A binder for this site on a bacterial DUF5619 domain-containing protein faces a mixed chemical problem. Greasy side chains lie among charged ones, and strands and loops expose backbone groups that can take hydrogen bonds. A helical minibinder has to cover the oily parts without stranding the polar ones.

The target sequence: MVMASNELLGFTGNHVRLTIDNPDLDLELATNMAKEKAEELSDDPMLLAWSNGKTGEYYPTADCGSSNKPPWLVFAESRGADIAININDGEYIFLYLAF

The starting binder, 94 residues long: LELLIKFMTKALKFMVEYVEKKDNEENKKYLEMLKKIKEEFEREVKDFIKASSSSSSDDDDDDDDDDYKLYTLFEQFETFYRMFIRMRKKIEKQ

Predicted structure:
């Protein structure tokens, strides 16, 4: 779901936008590319959450209640996420905490 | 299962105490995050135990709710542990 990109409008950290024109792009490849980009911004970035817009799958699955934000975003923000890797306007989103 | 949850709770306590004893201004932000995650975990453990203790029904939906709650406890513990390992690495590099 590409709508997830708009949910990052209030994100207070580094919001990195990547455009990847690869029809074979999947979660595994997106994860590796996001990690490489996050490592440019932090010595040991910690992945807190992710969203797969193609499948609707996301991590973590915990839901903090009736927030109008996605649960994976609420989880990551409450734990201090400061790097967002946004691939193809919300097709894949990865949230990291810089270490 | 009860034993596993007790282990996780004791592990969180130990990890917070480890970081607190190493007094490090660079890690103070992360220490506050660890404490917040620990408090949230402990709160959800209480909810999980309460739900399990009052389960006298044959309703299969209770099993699905317990699996979900248990899984979210593991997600929180995993996140905590990964954060702790990174903080330990920073402390050891001092």
């Amino acid at each position: 779901m590409v709508m997830a990109s708009n949910e990052l409008l209030g994100f207070t950290g580094n919001h990195v936008r990547l455009t990847i024109d690869n029809p074979d792009l999947d979660l595994e490849l997106a994860t590796n590319m996001a990690k490489e980009k996050a490592e440019e911004l932090s010595d040991d970035p910690m992945l807190l959450a992710w969203s797969n817009g193609k499948t609707g799958e996301y991590y973590p699955t915990a839901d903090c209640g009736s927030s109008n934000k996605p649960p994976w975003l609420v989880f990551a923000e409450s734990r201090g996420a400061d790097i967002a890797i946004n691939i193809n306007d919300g097709e894949y989103i990865f949230l990291y905490l810089a270490f | 299962l009860e034993l596993l949850i007790k282990f996780m709770t004791k592990a969180l306590k130990f990890m917070v105490e480890y970081v607190e004893k190493k007094d490090n201004e660079e890690n103070k932000k992360y220490l506050e995050m660890l404490k917040k995650i620990k408090e949230e975990f402990e709160r959800e453990v209480k909810d999980f135990i309460k739900a399990s203790s009052s389960s006298s029904s044959d309703d299969d939906d209770d099993d699905d709710d317990d699996d979900y709650k248990l899984y979210t406890l593991f997600e929180q513990f995993e996140t905590f542990y990964r954060m702790f390992i990174r903080m330990r690495k920073k402390i050891e590099k001092q």

Binder helix 2 lies across target R79, L97 and F99, while helix 3 runs from the target's loop around T61, past M46, to F99. Each variant is made from the working design, the best so far, and compared with it. Structures and binding effects alike are computed by a model, and none is measured.

## Variant 1: positions 37, 75 and 82

The swaps are I to D at position 37, E to V at 75 and R to V at 82. Binder I37 touches target R79, E75 meets target Y59 and P60 and hydrogen-bonds to T61, and R82 reaches target M46 and the L47 backbone. Predicted affinity is lower than the working design's. The model finds no reliable pose. Valine cannot replace those side-chain hydrogen bonds, but any of the swaps could be responsible.

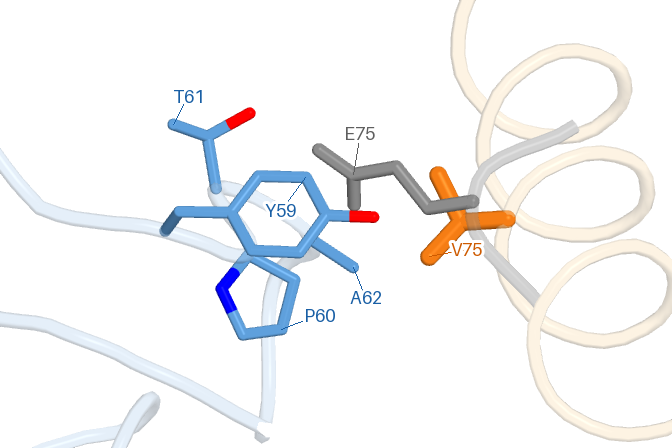
E to V at binder position 75 near target Y59, P60, T61 and A62, with the old side chain gray, the new one orange and target residues blue. The close-ups each come from a single predicted structure, whose polar contacts are dashed; the text follows the consensus of the predictions, so the two can differ.

## Variant 2: position 68

Y to R at position 68 replaces a tyrosine that rests against target T61 and hydrogen-bonds to the T61 and D63 backbone. Compared with the working design, this binder shows essentially no change in predicted affinity. Arginine keeps only the bond to T61, so the ring appears dispensable.

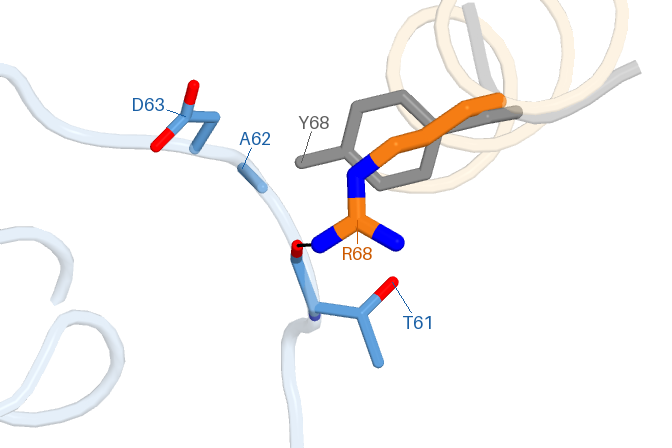
Y to R at position 68, beside target T61, A62 and D63.

## Variant 3: position 90

K to I at position 90 changes a neighbor of target F99. The result is predicted to bind about as tightly as the working design. Isoleucine also touches F99, suggesting that lysine's carbon chain matters more than its charge. Binder Y30 loses target L97, and M33 loses target G80.

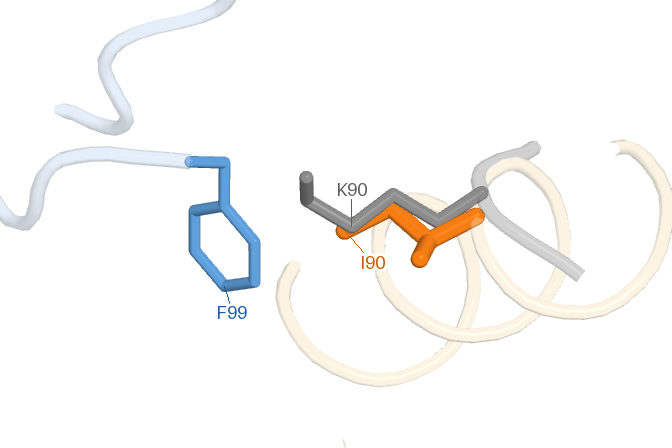
K to I at position 90, beside target F99.

## Variant 4: positions 29, 33 and 71

Here the swaps are K to A at position 29, M to W at 33 and Y to S at 71. Binder M33 nestles against target R79, G80 and L97, while Y71 grazes target T61 and K29 has no lasting contact. With these changes, affinity is expected to fall sharply. No dependable pose emerges. Tryptophan may be too bulky for methionine's slot, though it is not tested alone.

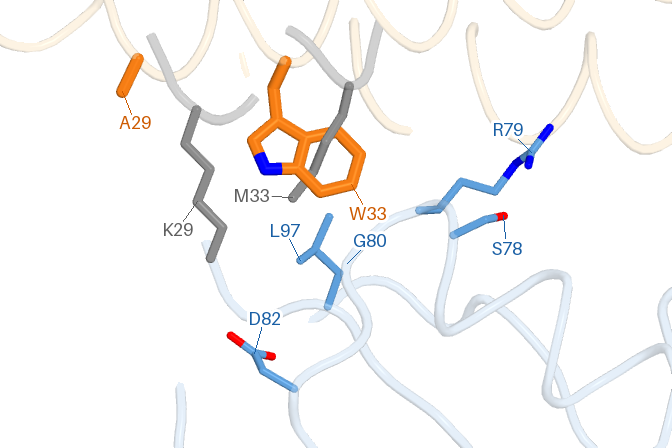
M to W at position 33 and K to A at 29, near target R79, G80, D82 and L97.

## Variant 5: position 82

R to Q at position 82 shortens a side chain that touches target M46 and hydrogen-bonds to the L47 backbone. After the swap, the modelled complex shows roughly unchanged binding. Glutamine keeps only the M46 contact. Binder E78 loses its bond to target Y59, while K89 gains a salt bridge to target D44, which may compensate.

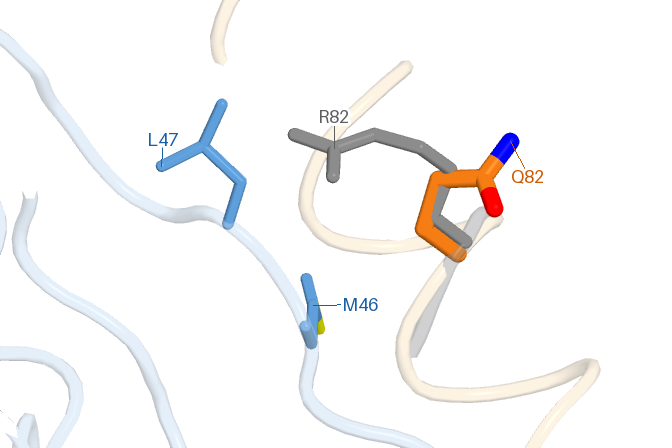
R to Q at position 82, beside target M46 and L47.

## Variant 6: positions 29, 78 and 79

This variant combines K to H at position 29, E to T at 78 and T to N at 79. Binder E78 hydrogen-bonds to target Y59, T79 touches target F75, and K29 has no regular partner. Its predicted affinity seems level with the working design's. H29 and T78 hold no steady contacts, and N79 meets target M46. Binder Y30 lets go of the target as M87 and K90 gain contacts with target F99, so losses and gains may cancel.

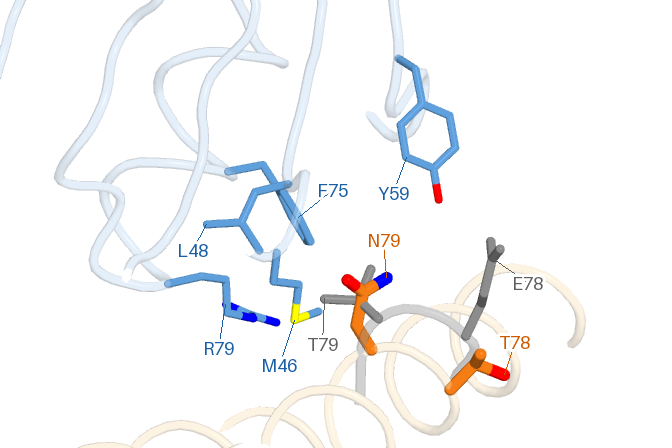
T to N at position 79 and E to T at 78, near target M46, Y59 and F75.

## Variant 7: positions 86 and 90

R to Q at position 86 comes with K to D at 90. Binder R86 forms a salt bridge with target D44, hydrogen-bonds to the D44 and P45 backbone, and leans on M46 and F99, which binder K90 also touches. Relative to the working design, the model shows a large loss of affinity. It cannot place the binder with confidence. Removing positive charge and adding negative charge near target D44 is one plausible cause.

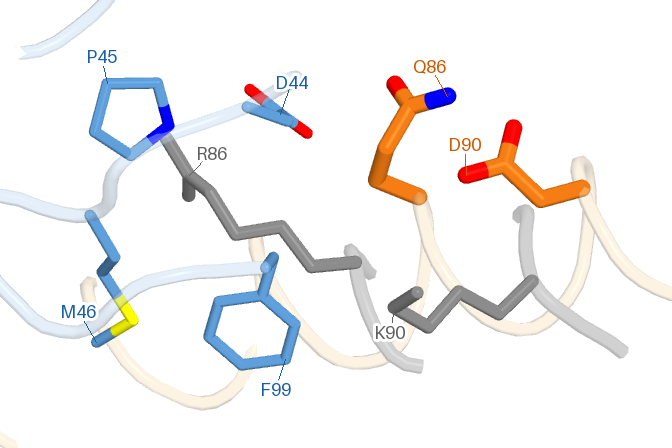
R to Q at position 86 and K to D at 90, laid onto the earlier design's pose near target D44, P45, M46 and F99.

## Variant 8: position 82

R to E at position 82 reverses the charge of the residue contacting target M46 and the L47 backbone. This binder is computed to be about as tight as the working design. As with glutamine, the M46 contact stays, the L47 bond goes, and binder K89 pairs with target D44. A long side chain beside M46 appears sufficient, whatever its charge.

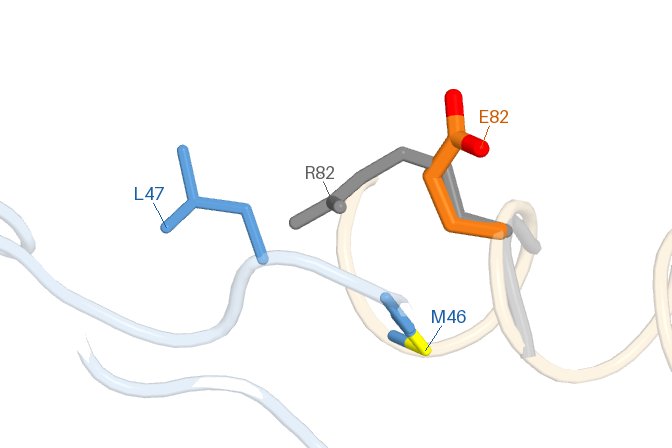
R to E at position 82, beside target M46 and L47.

## Variant 9: position 30

Y to F at position 30 removes the hydroxyl from a residue that touches target L97 and F99 and hydrogen-bonds to the A98 backbone. Affinity will probably stay put, the model predicts. Phenylalanine retains only F99. Also lost are binder M33's contact with target G80, E40's salt bridge to target R79 and R86's bond to the target D44 backbone. The contacts do not explain why this costs so little.

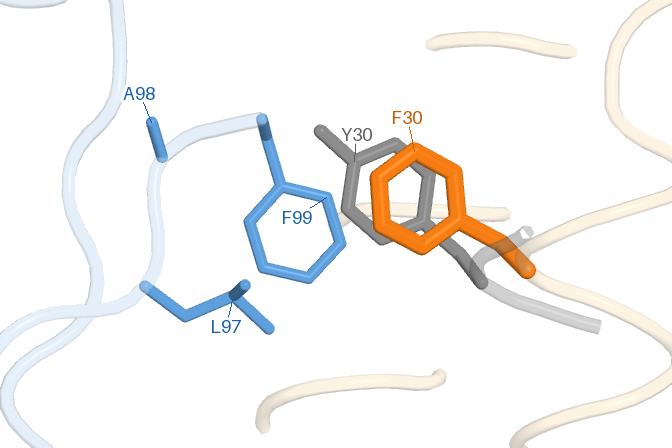
Y to F at position 30, beside target L97, A98 and F99.

## Variant 10: positions 30, 33 and 86

The swaps are Y to D at position 30, M to Q at 33 and R to L at 86. Binder Y30 and M33 share target L97, Y30 and R86 share target F99, and R86 pairs with target D44. Following these swaps, predicted binding is severely impaired. The pose becomes uncertain. Polar groups replace greasy cover while D44 loses its partner, and either could hurt.

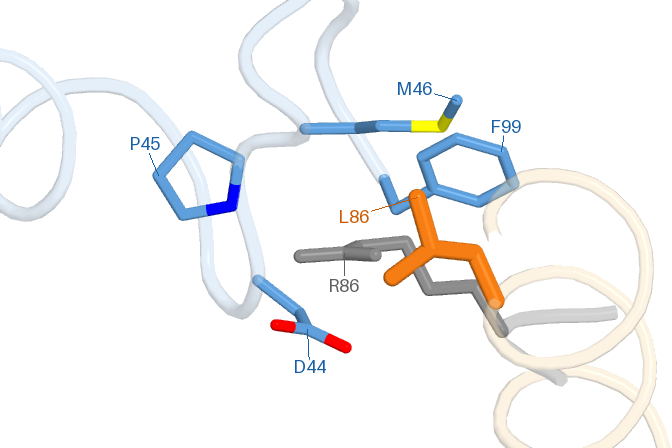
R to L at position 86, laid onto the earlier design's pose near target D44, P45, M46 and F99.

## Variant 11: positions 30, 36 and 40

Y to F at position 30 joins K to L at 36 and E to G at 40. Binder Y30 contacts target L97, A98 and F99, K36 hydrogen-bonds to the target S78 backbone, and E40 pairs with target R79. Predicted affinity appears much the same as the working design's. F30 touches L97 and F99, L36 and G40 keep no hold on the target, and binder R86 loses its bond to the target D44 backbone. The polar links from 36 and 40 look optional.

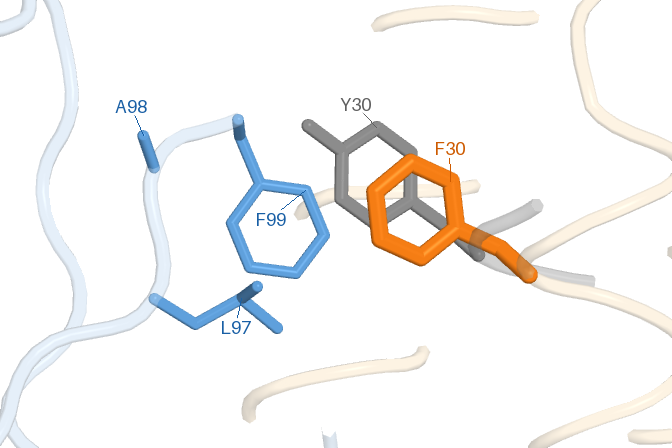
Y to F at position 30, beside target L97, A98 and F99.

## Variant 12: positions 30 and 75

Y to H at position 30 accompanies E to Q at 75. Binder Y30 meets target L97, F99 and the A98 backbone, while E75 touches target Y59 and P60 and hydrogen-bonds to T61. Compared with the working design, this binder gains predicted affinity, and both swaps carry forward. Histidine preserves tyrosine's contacts, but glutamine keeps only P60. Binder M83 gains target L97 as M33 loses target G80. Shedding a negative charge near target D63 might help, though neither swap is isolated.

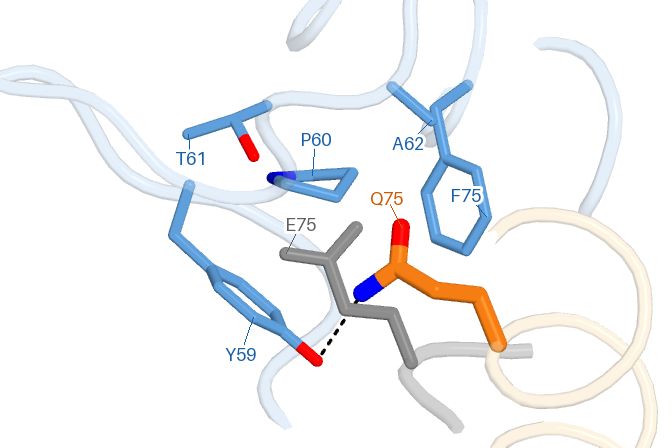
E to Q at position 75, near target Y59, P60, T61, A62 and F75.

## Variant 13: positions 68, 75 and 86

Here Y goes to R at position 68, Q to I at 75 and R to F at 86. Binder Y68 now contacts target A62 and D63, Q75 touches target P60, and R86 spans target D44, P45, M46 and F99. The result is predicted to be a far looser binder than the working design. No trustworthy pose remains. Since arginine at 68 was tolerated earlier, suspicion falls on the nonpolar replacements at 75 and 86.

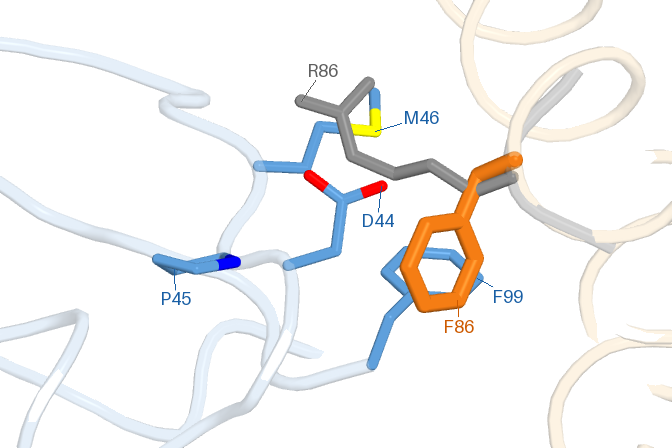
R to F at position 86, laid onto the earlier design's pose near target D44, P45, M46 and F99.

## Variant 14: position 86

R to H at position 86 replaces the arginine that pairs with target D44, bonds to the nearby backbone and touches M46 and F99. With this swap, affinity is expected to increase, and H86 joins the working design. Histidine hydrogen-bonds to D44 and still touches D44, M46 and F99. A compact ring that is also polar seems to suit this border between acid and grease. Binder Q75 gains bonds to target T61 and the A62 backbone, and M87 reaches target F99, while binder E40 and M83 lose target R79 and L97, respectively.

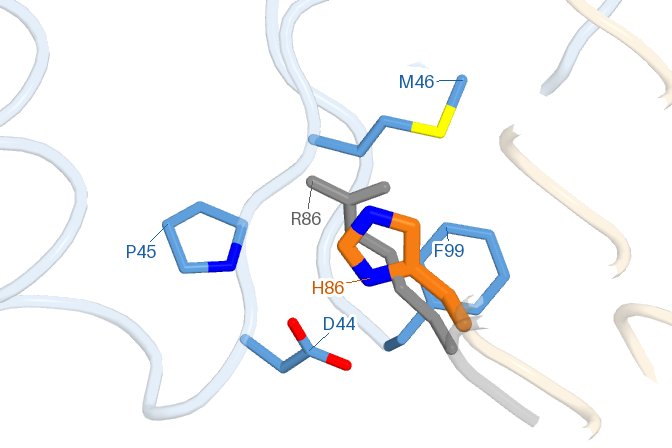
R to H at position 86, beside target D44, P45, M46 and F99.

## Variant 15: positions 12, 68 and 71

The swaps are L to V at position 12, Y to R at 68 and Y to E at 71. Binder L12, in helix 1, has no steady target contact, Y68 hydrogen-bonds to the target T61 backbone, and Y71 grazes T61. Following these swaps, the complex shows improved predicted binding, and all three are kept. R68 only brushes target D63, E71 brushes T61, and V12 stays out of the interface. These faint contacts do not explain the gain.

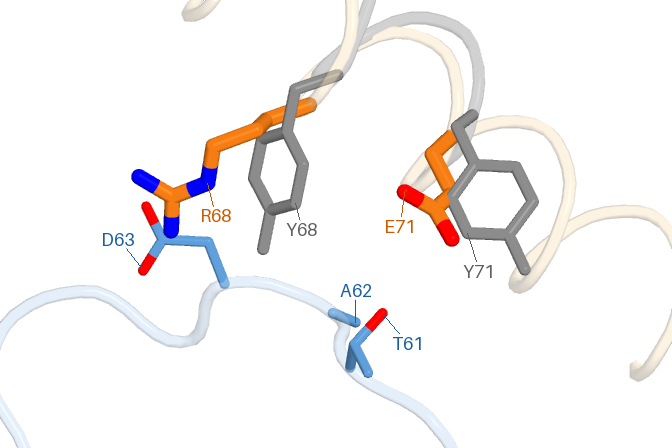
Y to R at position 68 and Y to E at 71, near target T61, A62 and D63.

## Variant 16: positions 68, 76 and 83

This variant has R to Y at position 68, Q to M at 76 and M to K at 83. Binder R68 brushes target D63, Q76 grazes target F75 and R79, and M83 sits against target M46 and F99. Predicted affinity is far below the working design's. The model settles on no convincing pose. Burying lysine's charge among greasy residues is a likely cost, although the other swaps may contribute.

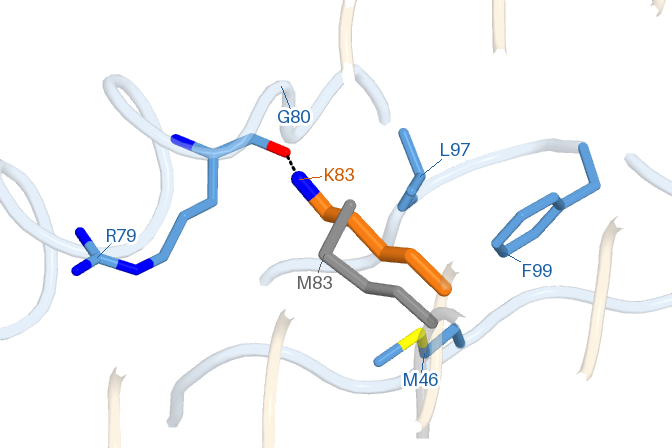
M to K at position 83, near target M46, R79, G80, L97 and F99.

## Variant 17: position 81

Y to E at position 81 alters a helix 3 residue with no regular target contact. Against the working design, this binder shows a large loss of predicted affinity. Glutamate makes no steady contact either. Binder H30 loses target L97 and A98, and Q75 loses target A62, although K36 and E40 regain target S78 and R79. The tyrosine may support the binder's own fold, holding its helices in position.

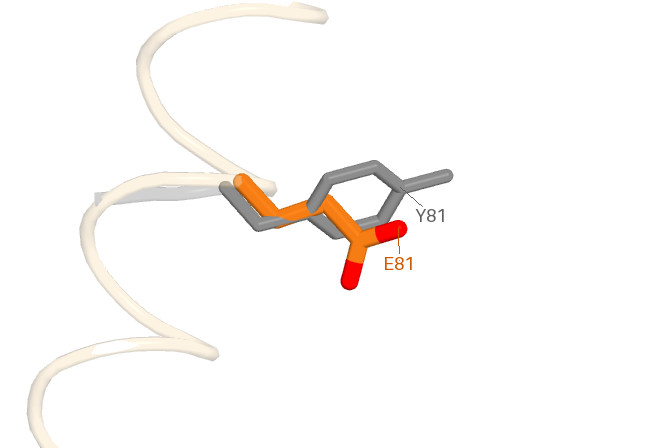
Y to E at position 81, with no target residue close enough to draw.

## Variant 18: position 29

K to R at position 29 lengthens a side chain that just reaches target D82. The resulting binder is modelled as about as tight as the working design. Arginine forms a salt bridge with D82, and binder M33 regains target G80. An exposed ion pair competes with water, which may explain the lack of benefit.

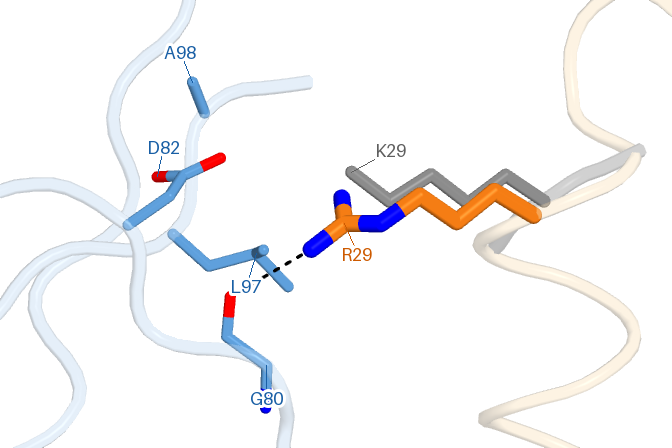
K to R at position 29, near target G80, D82, L97 and A98.

## Variant 19: position 85

I to L at position 85 changes a residue with no lasting target contact. Affinity is expected to stay about where it is. Leucine likewise keeps clear of the target, and its similar size and greasiness probably disturb little.

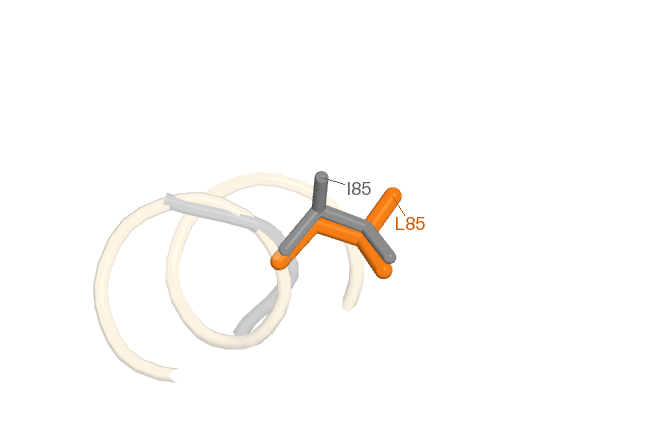
I to L at position 85, with no target residue close enough to draw.

## What this target wants

The best design is variant 15, which carries V12, H30, R68, E71, Q75 and H86. It has a confidently modelled interface and is predicted to bind far better than the start.

Its sequence: LELLIKFMTKAVKFMVEYVEKKDNEENKKHLEMLKKIKEEFEREVKDFIKASSSSSSDDDDDDDDDDRKLETLFQQFETFYRMFIHMRKKIEKQ

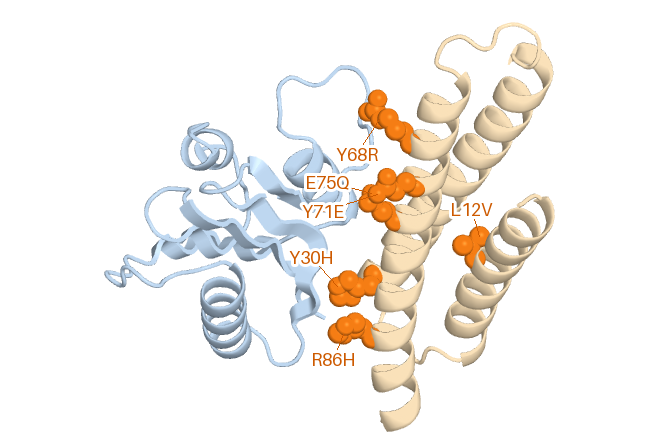
The final complex, with the target pale blue, the binder pale orange and side chains that differ from the start as orange spheres.

The predictions favor nonpolar cover for target M46, L97 and F99, edged with hydrogen bonds. Binder position 30 suits a ring against L97 and F99, while M83, M87 and a long or greasy side chain at 90 also cover F99. Binder M33 and I37 lie against target R79. At position 86, histidine is favored over arginine, bonding to target D44 while touching M46 and F99. At 75, glutamine can bond to target T61 and the A62 backbone.

Binder position 82 accepts long side chains of either charge or none, and salt bridges from 29 and 40 appear to add little. The predictions argue against glutamate in place of binder Y81, even though it lies outside the interface. More tentatively, since these swaps came in groups, they discourage acids at 30, 37 and 90, lysine at 83, tryptophan or glutamine at 33, glutamine at 86, and purely greasy side chains at 75 and 86.